# Fitting a nanobody to the helical face of a RelE/ParE toxin

A proline sits at the start of a helix, just past a cluster of acidic side chains, and the starting nanobody gathers tyrosine, tryptophan, leucine and arginine around it. It belongs to the target, a type II toxin-antitoxin system RelE/ParE family toxin from Acidobacteriota.

Target sequence: MRRLFLLTPEAKSDLEQILLDIAEDSPDTAERLRQEFYEGLQSLGRLPGIGHYHDELLSRKYRFWNFYSYVVAYVWEARPIQVISVVHGARDLAVFFNLRVGQDT

Starting nanobody (VHH): QVQLVESGGGLVQPGGSLRLSCAASGFTSNIKIMYWVRQAPGKGPEWLSHMRLENGRTKYTDSVKGRFTISRDNAKNTLYLQMNSLKPDDTAVYYCVALEVGLEITRYWGQGTQVTVSS

Predicted complex (target, then binder):
Amino acid sequence: MRRLFLLTPEAKSDLEQILLDIAEDSPDTAERLRQEFYEGLQSLGRLPGIGHYHDELLSRKYRFWNFYSYVVAYVWEARPIQVISVVHGARDLAVFFNLRVGQDT
Amino acid sequence: QVQLVESGGGLVQPGGSLRLSCAASGFTSNIKIMYWVRQAPGKGPEWLSHMRLENGRTKYTDSVKGRFTISRDNAKNTLYLQMNSLKPDDTAVYYCVALEVGLEITRYWGQGTQVTVSS
């Protein structure tokens, strides 16, 4: 099956850290989450428009998709879609995305 | 390639002590956590203890807390399990496990070493 999404280096690092923190207590949970996340991203790549805008966070170049308590930001018109972040929704998202993308329009 | 070799198992009387070793080789920078796991006959695997390699943080399951100590010699790339106050219920095959965490999650298992606690 051809992969319908790409992770930026920063998004790869986000996911790796999330998986490491979970795996410390449960390797089985981390493996299950990774599998479910990749399956979810593949579905997202098939239908990129199912994510939503957050104009207060980033321009409409980006859409947002929720996976459990995580927020995934991606360039939704890219093919394959380009995932730029995976962040826990409890984080200060405005600060997070300002640092990740900056004030780039 | 990642290889893990356990040693130090054997027969010991209740109340005794053993020190298990896990000699590791072929680690990449993505090997993040090491575990000790045991499996007694007719039971599922029990995850006893782990160490997060970047900072040395450790955790233990309740059944061994206070009796078992995980440690590591970075220079020799060797993980240890010091087992004190051994009980017959500790009889099992003990495995060293290394967890590679990147975009893939991969577990590397040693062959195991038998520990038998018996009068």

All structures and effects on binding here are computed, not measured, and reflect how a structure prediction model judges the interface. Numbering is sequential along each chain, not an antibody scheme, and all mutations are in the binder.

## 1. L103F

In CDR3, L103 rests against target K12 and makes backbone hydrogen bonds with target R34 and Y38. Predicted binding is reduced, so leucine stays. Phenylalanine lies against Y38 but loses that hydrogen bond and the K12 contact, suggesting that the ring shifts the loop.

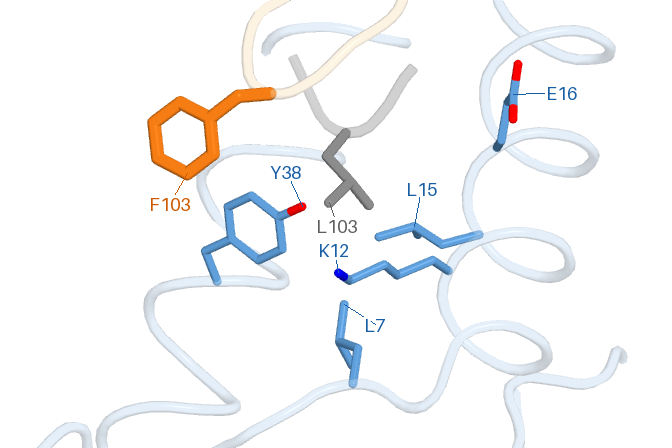
L103F near target L7, K12, L15, E16 and Y38, with the old side chain gray, the new one orange and target residues blue. These views use one predicted model apiece and draw its polar contacts as dashes; the text counts only contacts that most of the models share.

## 2. Y35S/L99F

Y35 in CDR1 and L99 in CDR3 both touch the target proline, P27, and Y35 hydrogen-bonds to the backbone of target A23. Predicted binding is essentially unchanged, and neither mutation is kept. Serine only grazes P27, and binder W47 and R107 no longer lie against it. Binder F99 and H50 do, which may compensate.

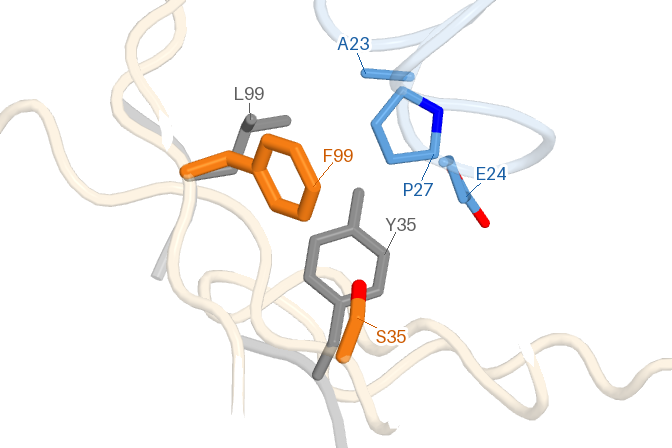
Y35S/L99F with target A23, E24 and P27.

## 3. I33L

I33 in CDR1 lies across target L20, A23 and E24. The mutant performs about as well as the starting design in silico and is set aside. Leucine, similar in size and hydrophobicity, reaches the same residues.

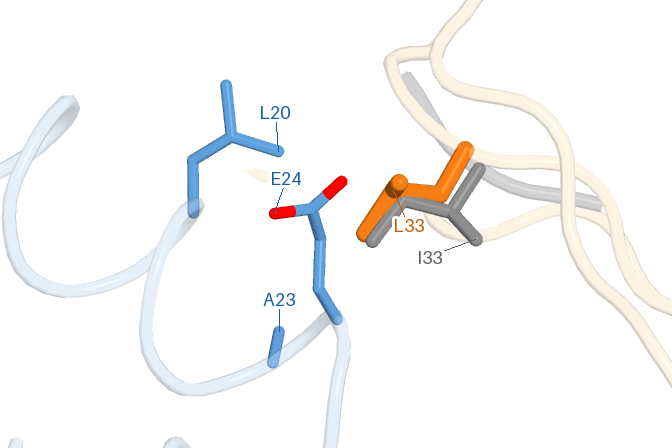
I33L beside target L20, A23 and E24.

## 4. G102K

G102 in CDR3 only brushes target E16 and L19. Predicted binding hardly moves, and glycine stays. Lysine forms no salt bridge with E16, and a new contact between binder L103 and target L7 brings no evident benefit.

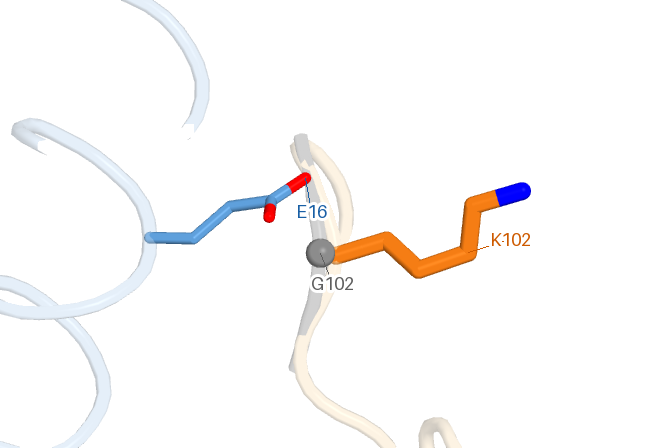
G102K near target E16.

## 5. L99I

L99 sits against target P27. This mutant underperforms severely in silico and is dropped. The nanobody can no longer be placed reliably, so contacts offer no explanation. Branching next to the backbone may disturb the base of CDR3.

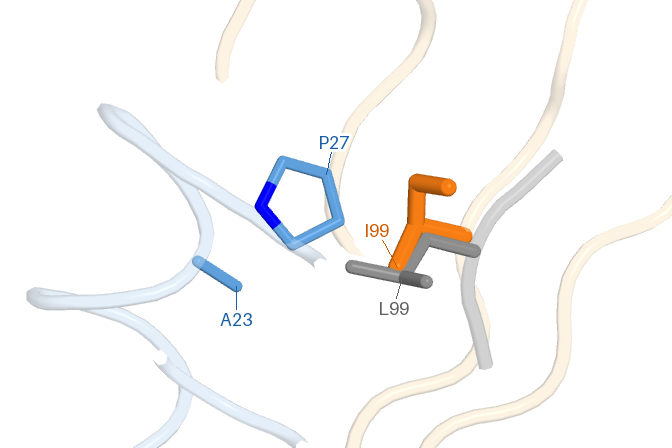
L99I with target A23 and P27.

## 6. L99F

The same leucine on target P27 becomes phenylalanine, now with binder Y35 intact. Predicted binding is reduced, and L99 remains. The ring reaches target A23, P27 and E31, while binder V101 loses target L19. Since Y35S/L99F is neutral, the ring may need the room that serine leaves.

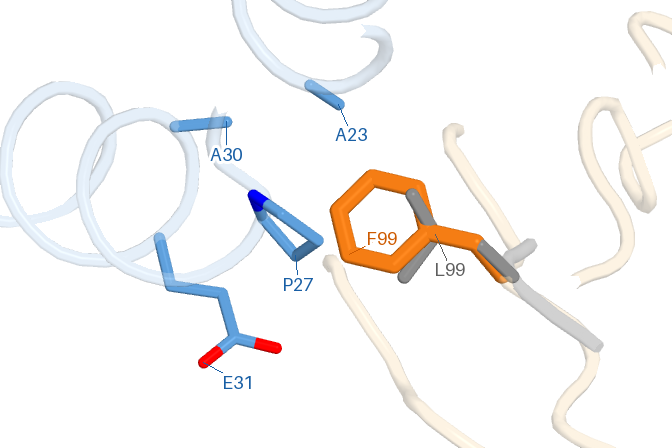
L99F among target A23, P27, A30 and E31.

## 7. I33L/I105L

I33 touches target L20, A23 and E24, while I105 in CDR3 touches target L19, A30 and E31. The pair outperforms the starting design in silico and becomes the best design so far. Both leucines keep those partners, and binder V101 shifts from target L19 to E16. I33L alone is neutral, hinting at a better fit at 105, though the mutations may act together.

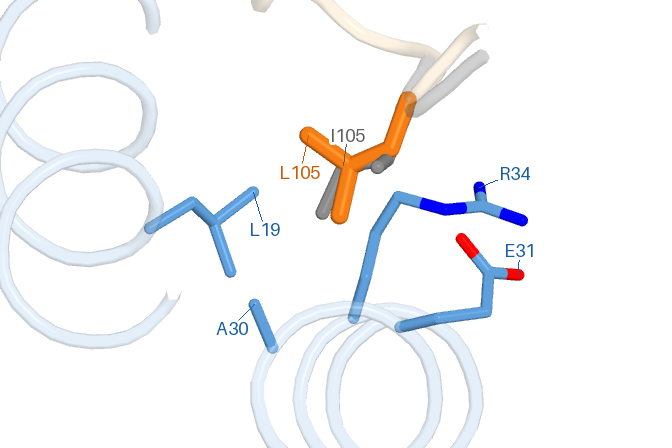
I105L among target L19, A30, E31 and R34.

## 8. G102T

G102 has only glancing contact with target E16 and L19. Predicted binding is improved, and T102 is carried forward. Threonine is just as loosely engaged, but binder L103 gains target L7 and L15. G102K also brings in L7, so the benefit may lie in L15 or in a loop steadied by threonine's branched side chain.

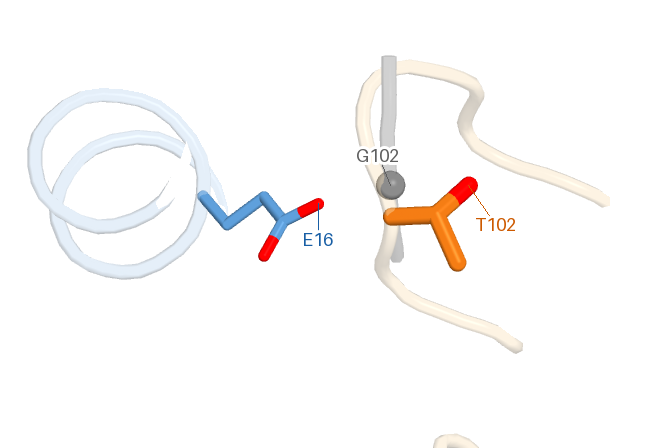
G102T near target E16.

## 9. L33W

L33 covers target L20, A23 and E24. Predicted binding is sharply reduced relative to the best design so far, which stands. No dependable binding arrangement emerges, probably because a space that accepts isoleucine or leucine cannot hold an indole.

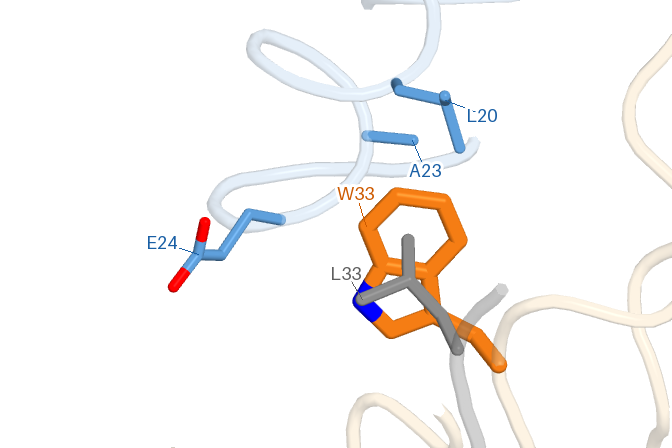
L33W beside target L20, A23 and E24.

## 10. V101H

V101 in CDR3 leans on target L20. The mutant underperforms in silico, so valine stays. Histidine keeps L20, touches target E16 and hydrogen-bonds to its backbone. Elsewhere, binder L105 and R107 gain contacts while R52 and L103 lose some. The larger polar ring may cost more in fit than its hydrogen bond repays.

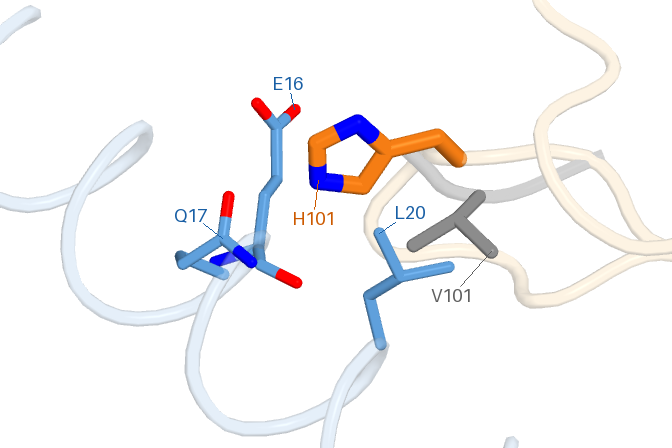
V101H with target E16, Q17 and L20.

## 11. R57K

R57 in CDR2 forms a salt bridge with target E24. Predicted binding is about the same, and arginine is retained. Lysine finds no lasting partner, so this bridge appears dispensable, perhaps because binder R52 also pairs with E24.

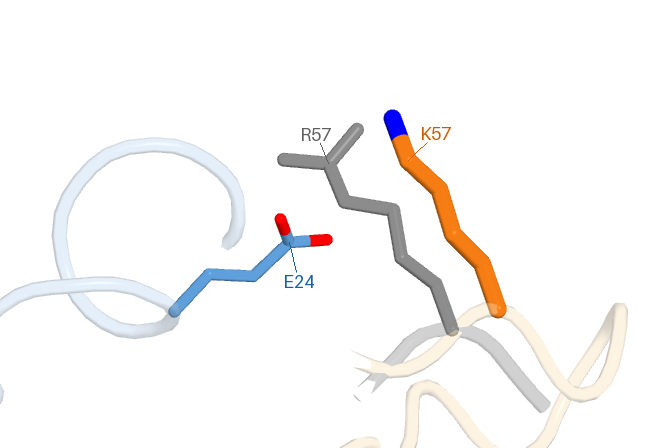
R57K near target E24.

## 12. H50M

H50 in CDR2 touches target E24 and hydrogen-bonds to its backbone. Predicted binding is improved, making this the best design so far. Methionine lies against E24 without the hydrogen bond. Binder K59 gains a salt bridge to E24, R52 keeps its bridge but sits less closely, and L105 picks up target L19. A flexible nonpolar side chain may let these neighbors settle more favorably.

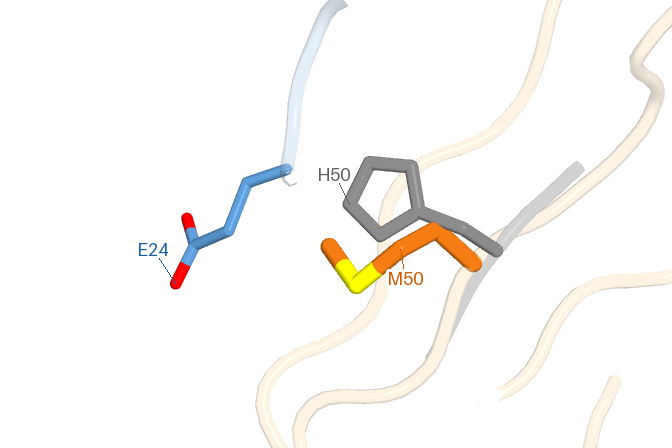
H50M beside target E24.

## 13. Y35W/R52E

Y35 engages target A23 and P27, while R52 touches target L20 and forms salt bridges with target D21 and E24. The mutant underperforms in silico and is discarded. Tryptophan spreads over target E24, D25 and P27 without the A23 hydrogen bond. The R52 bridges vanish, as does the one from binder K59 to E24. Charge repulsion is plausible, but neither mutation is tested alone.

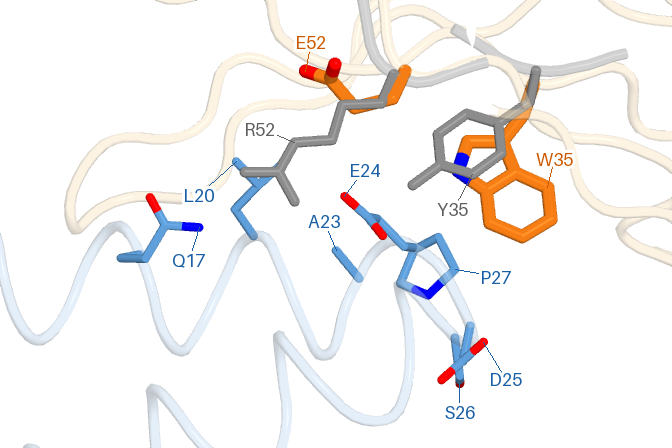
Y35W/R52E with target Q17, L20, A23, E24, D25, S26 and P27.

## 14. L103F/L105R

L103 now touches target K12, L15 and Y38, with a backbone hydrogen bond to target R34. L105 nestles among target L19, A30, E31 and R34. Predicted binding is greatly reduced, and both leucines stay. Phenylalanine reaches a broad patch including target F5, L7 and F37, but arginine merely skims R34, and binder E104 switches its salt bridge from R34 to target R3. The loss exceeds that of L103F in the starting design, suggesting that a positive charge suits the largely nonpolar seat beside R34 poorly.

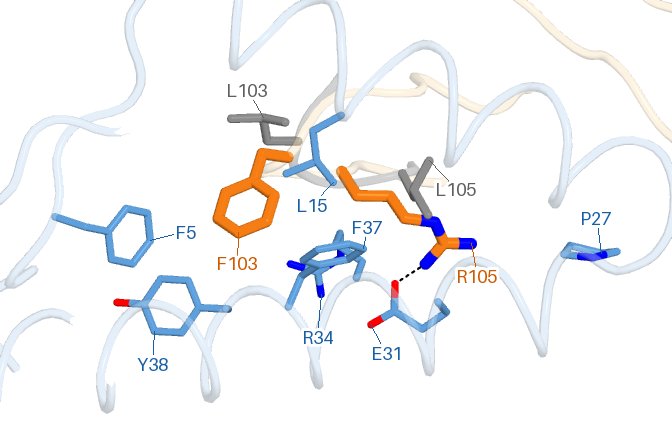
L103F/L105R with target F5, L15, P27, E31, R34, F37 and Y38.

## 15. L103Q

A polar side chain replaces the leucine against target K12, L15 and Y38. Predicted binding is effectively unchanged, and the mutation is not adopted. Glutamine keeps K12 and hydrogen-bonds to target E16, possibly offsetting the lost nonpolar contacts.

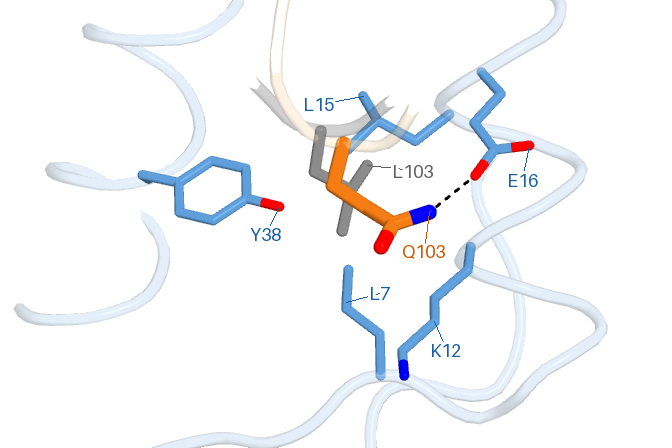
L103Q near target L7, K12, L15, E16 and Y38.

## 16. L103V/R107K

L103 meets target K12, L15, R34 and Y38. R107 in CDR3 rests on target P27, hydrogen-bonds to its backbone and pairs with target D28. In silico the mutant roughly matches the best design so far, which is retained. Valine keeps K12 and L15 and makes a backbone hydrogen bond with target E16. Lysine keeps only the D28 salt bridge, which may suffice.

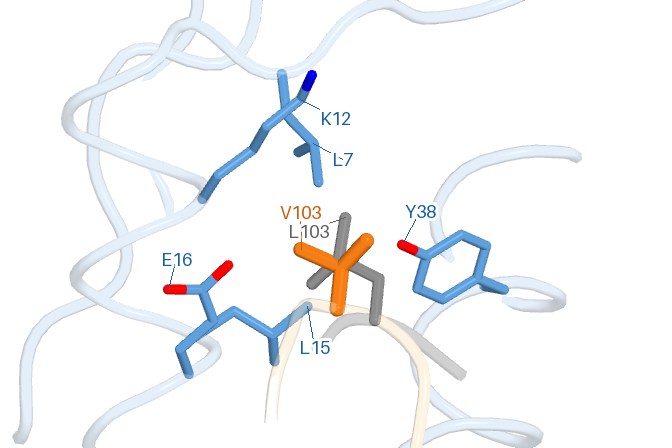
L103V near target L7, K12, L15, E16 and Y38.

## 17. Y35F

Y35 lies on target P27 and hydrogen-bonds to the backbone of target A23. Removing its hydroxyl leaves predicted binding about level, and tyrosine stays. Phenylalanine still covers P27, suggesting that the ring matters more than the hydrogen bond.

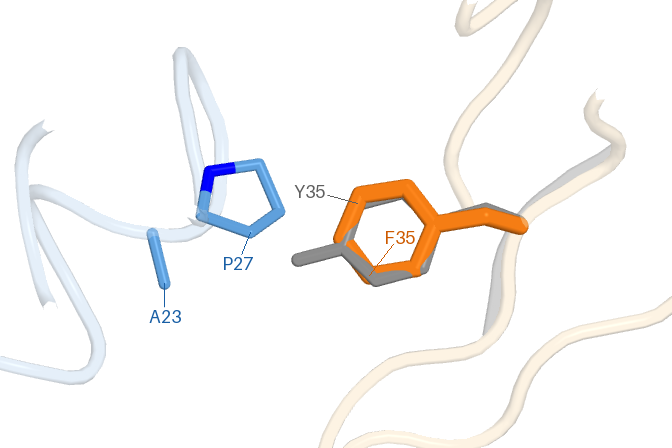
Y35F beside target A23 and P27.

## 18. Y35S/L103Y

Y35 contacts target A23 and P27, and L103 contacts target K12, L15, R34 and Y38. The mutant underperforms in silico, and neither mutation is kept. Serine has no stable contact. Y103 keeps K12 and L15, but its backbone hydrogen bond moves from R34 to Y38, and binder E104 and L105 both lose R34. Either mutation could be responsible.

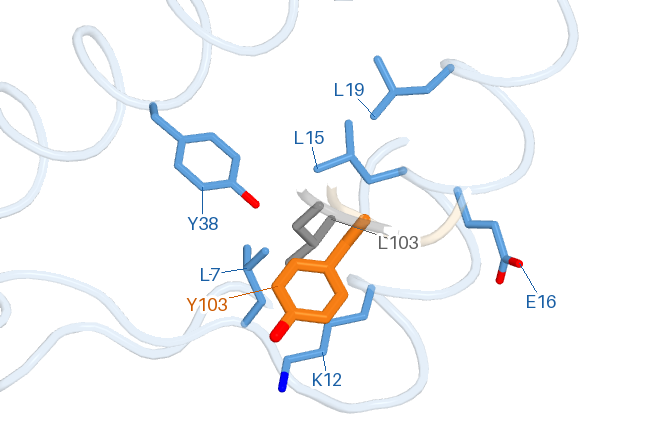
L103Y near target L7, K12, L15, E16, L19 and Y38.

## The final design

The best design overall is mutant 12, which carries I33L/H50M/G102T/I105L and far outperforms the starting nanobody in silico.

Final sequence: QVQLVESGGGLVQPGGSLRLSCAASGFTSNIKLMYWVRQAPGKGPEWLSMMRLENGRTKYTDSVKGRFTISRDNAKNTLYLQMNSLKPDDTAVYYCVALEVTLELTRYWGQGTQVTVSS

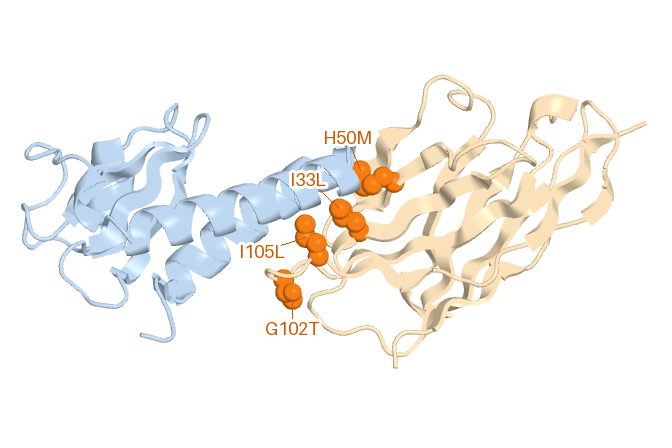
The final complex, with the target pale blue, the binder pale orange and side chains that differ from the start as orange spheres.

## What this target wants from a binder

The predictions favor moderately sized nonpolar side chains along the helices: binder L33 and V101 on target L20, M50 on target E24, and L105 between target L19 and A30. Around target P27, they favor binder W47 alongside tyrosine or phenylalanine at 35. Leucine remains preferred at binder 99, although it is not among the final contacts, and threonine at 102 seems to help indirectly.

Complementary charges surround this core in the model. Binder R52 and K59 face the acidic cluster of target D21, E24 and D25, binder R107 pairs with target D28, and binder E104 with target R34. Binder 57 tolerates lysine and 103 tolerates glutamine, and L103V/R107K is also neutral.

The predictions disfavor tryptophan at binder 33, isoleucine at 99, phenylalanine at 99 while Y35 is present, histidine at 101 and phenylalanine at 103. Glutamate at 52, tyrosine at 103 and arginine at 105 also look risky, though that evidence comes only from paired mutations. Overall, predicted binding appears to reward close fit and matched charge more than added bulk or extra hydrogen bonds.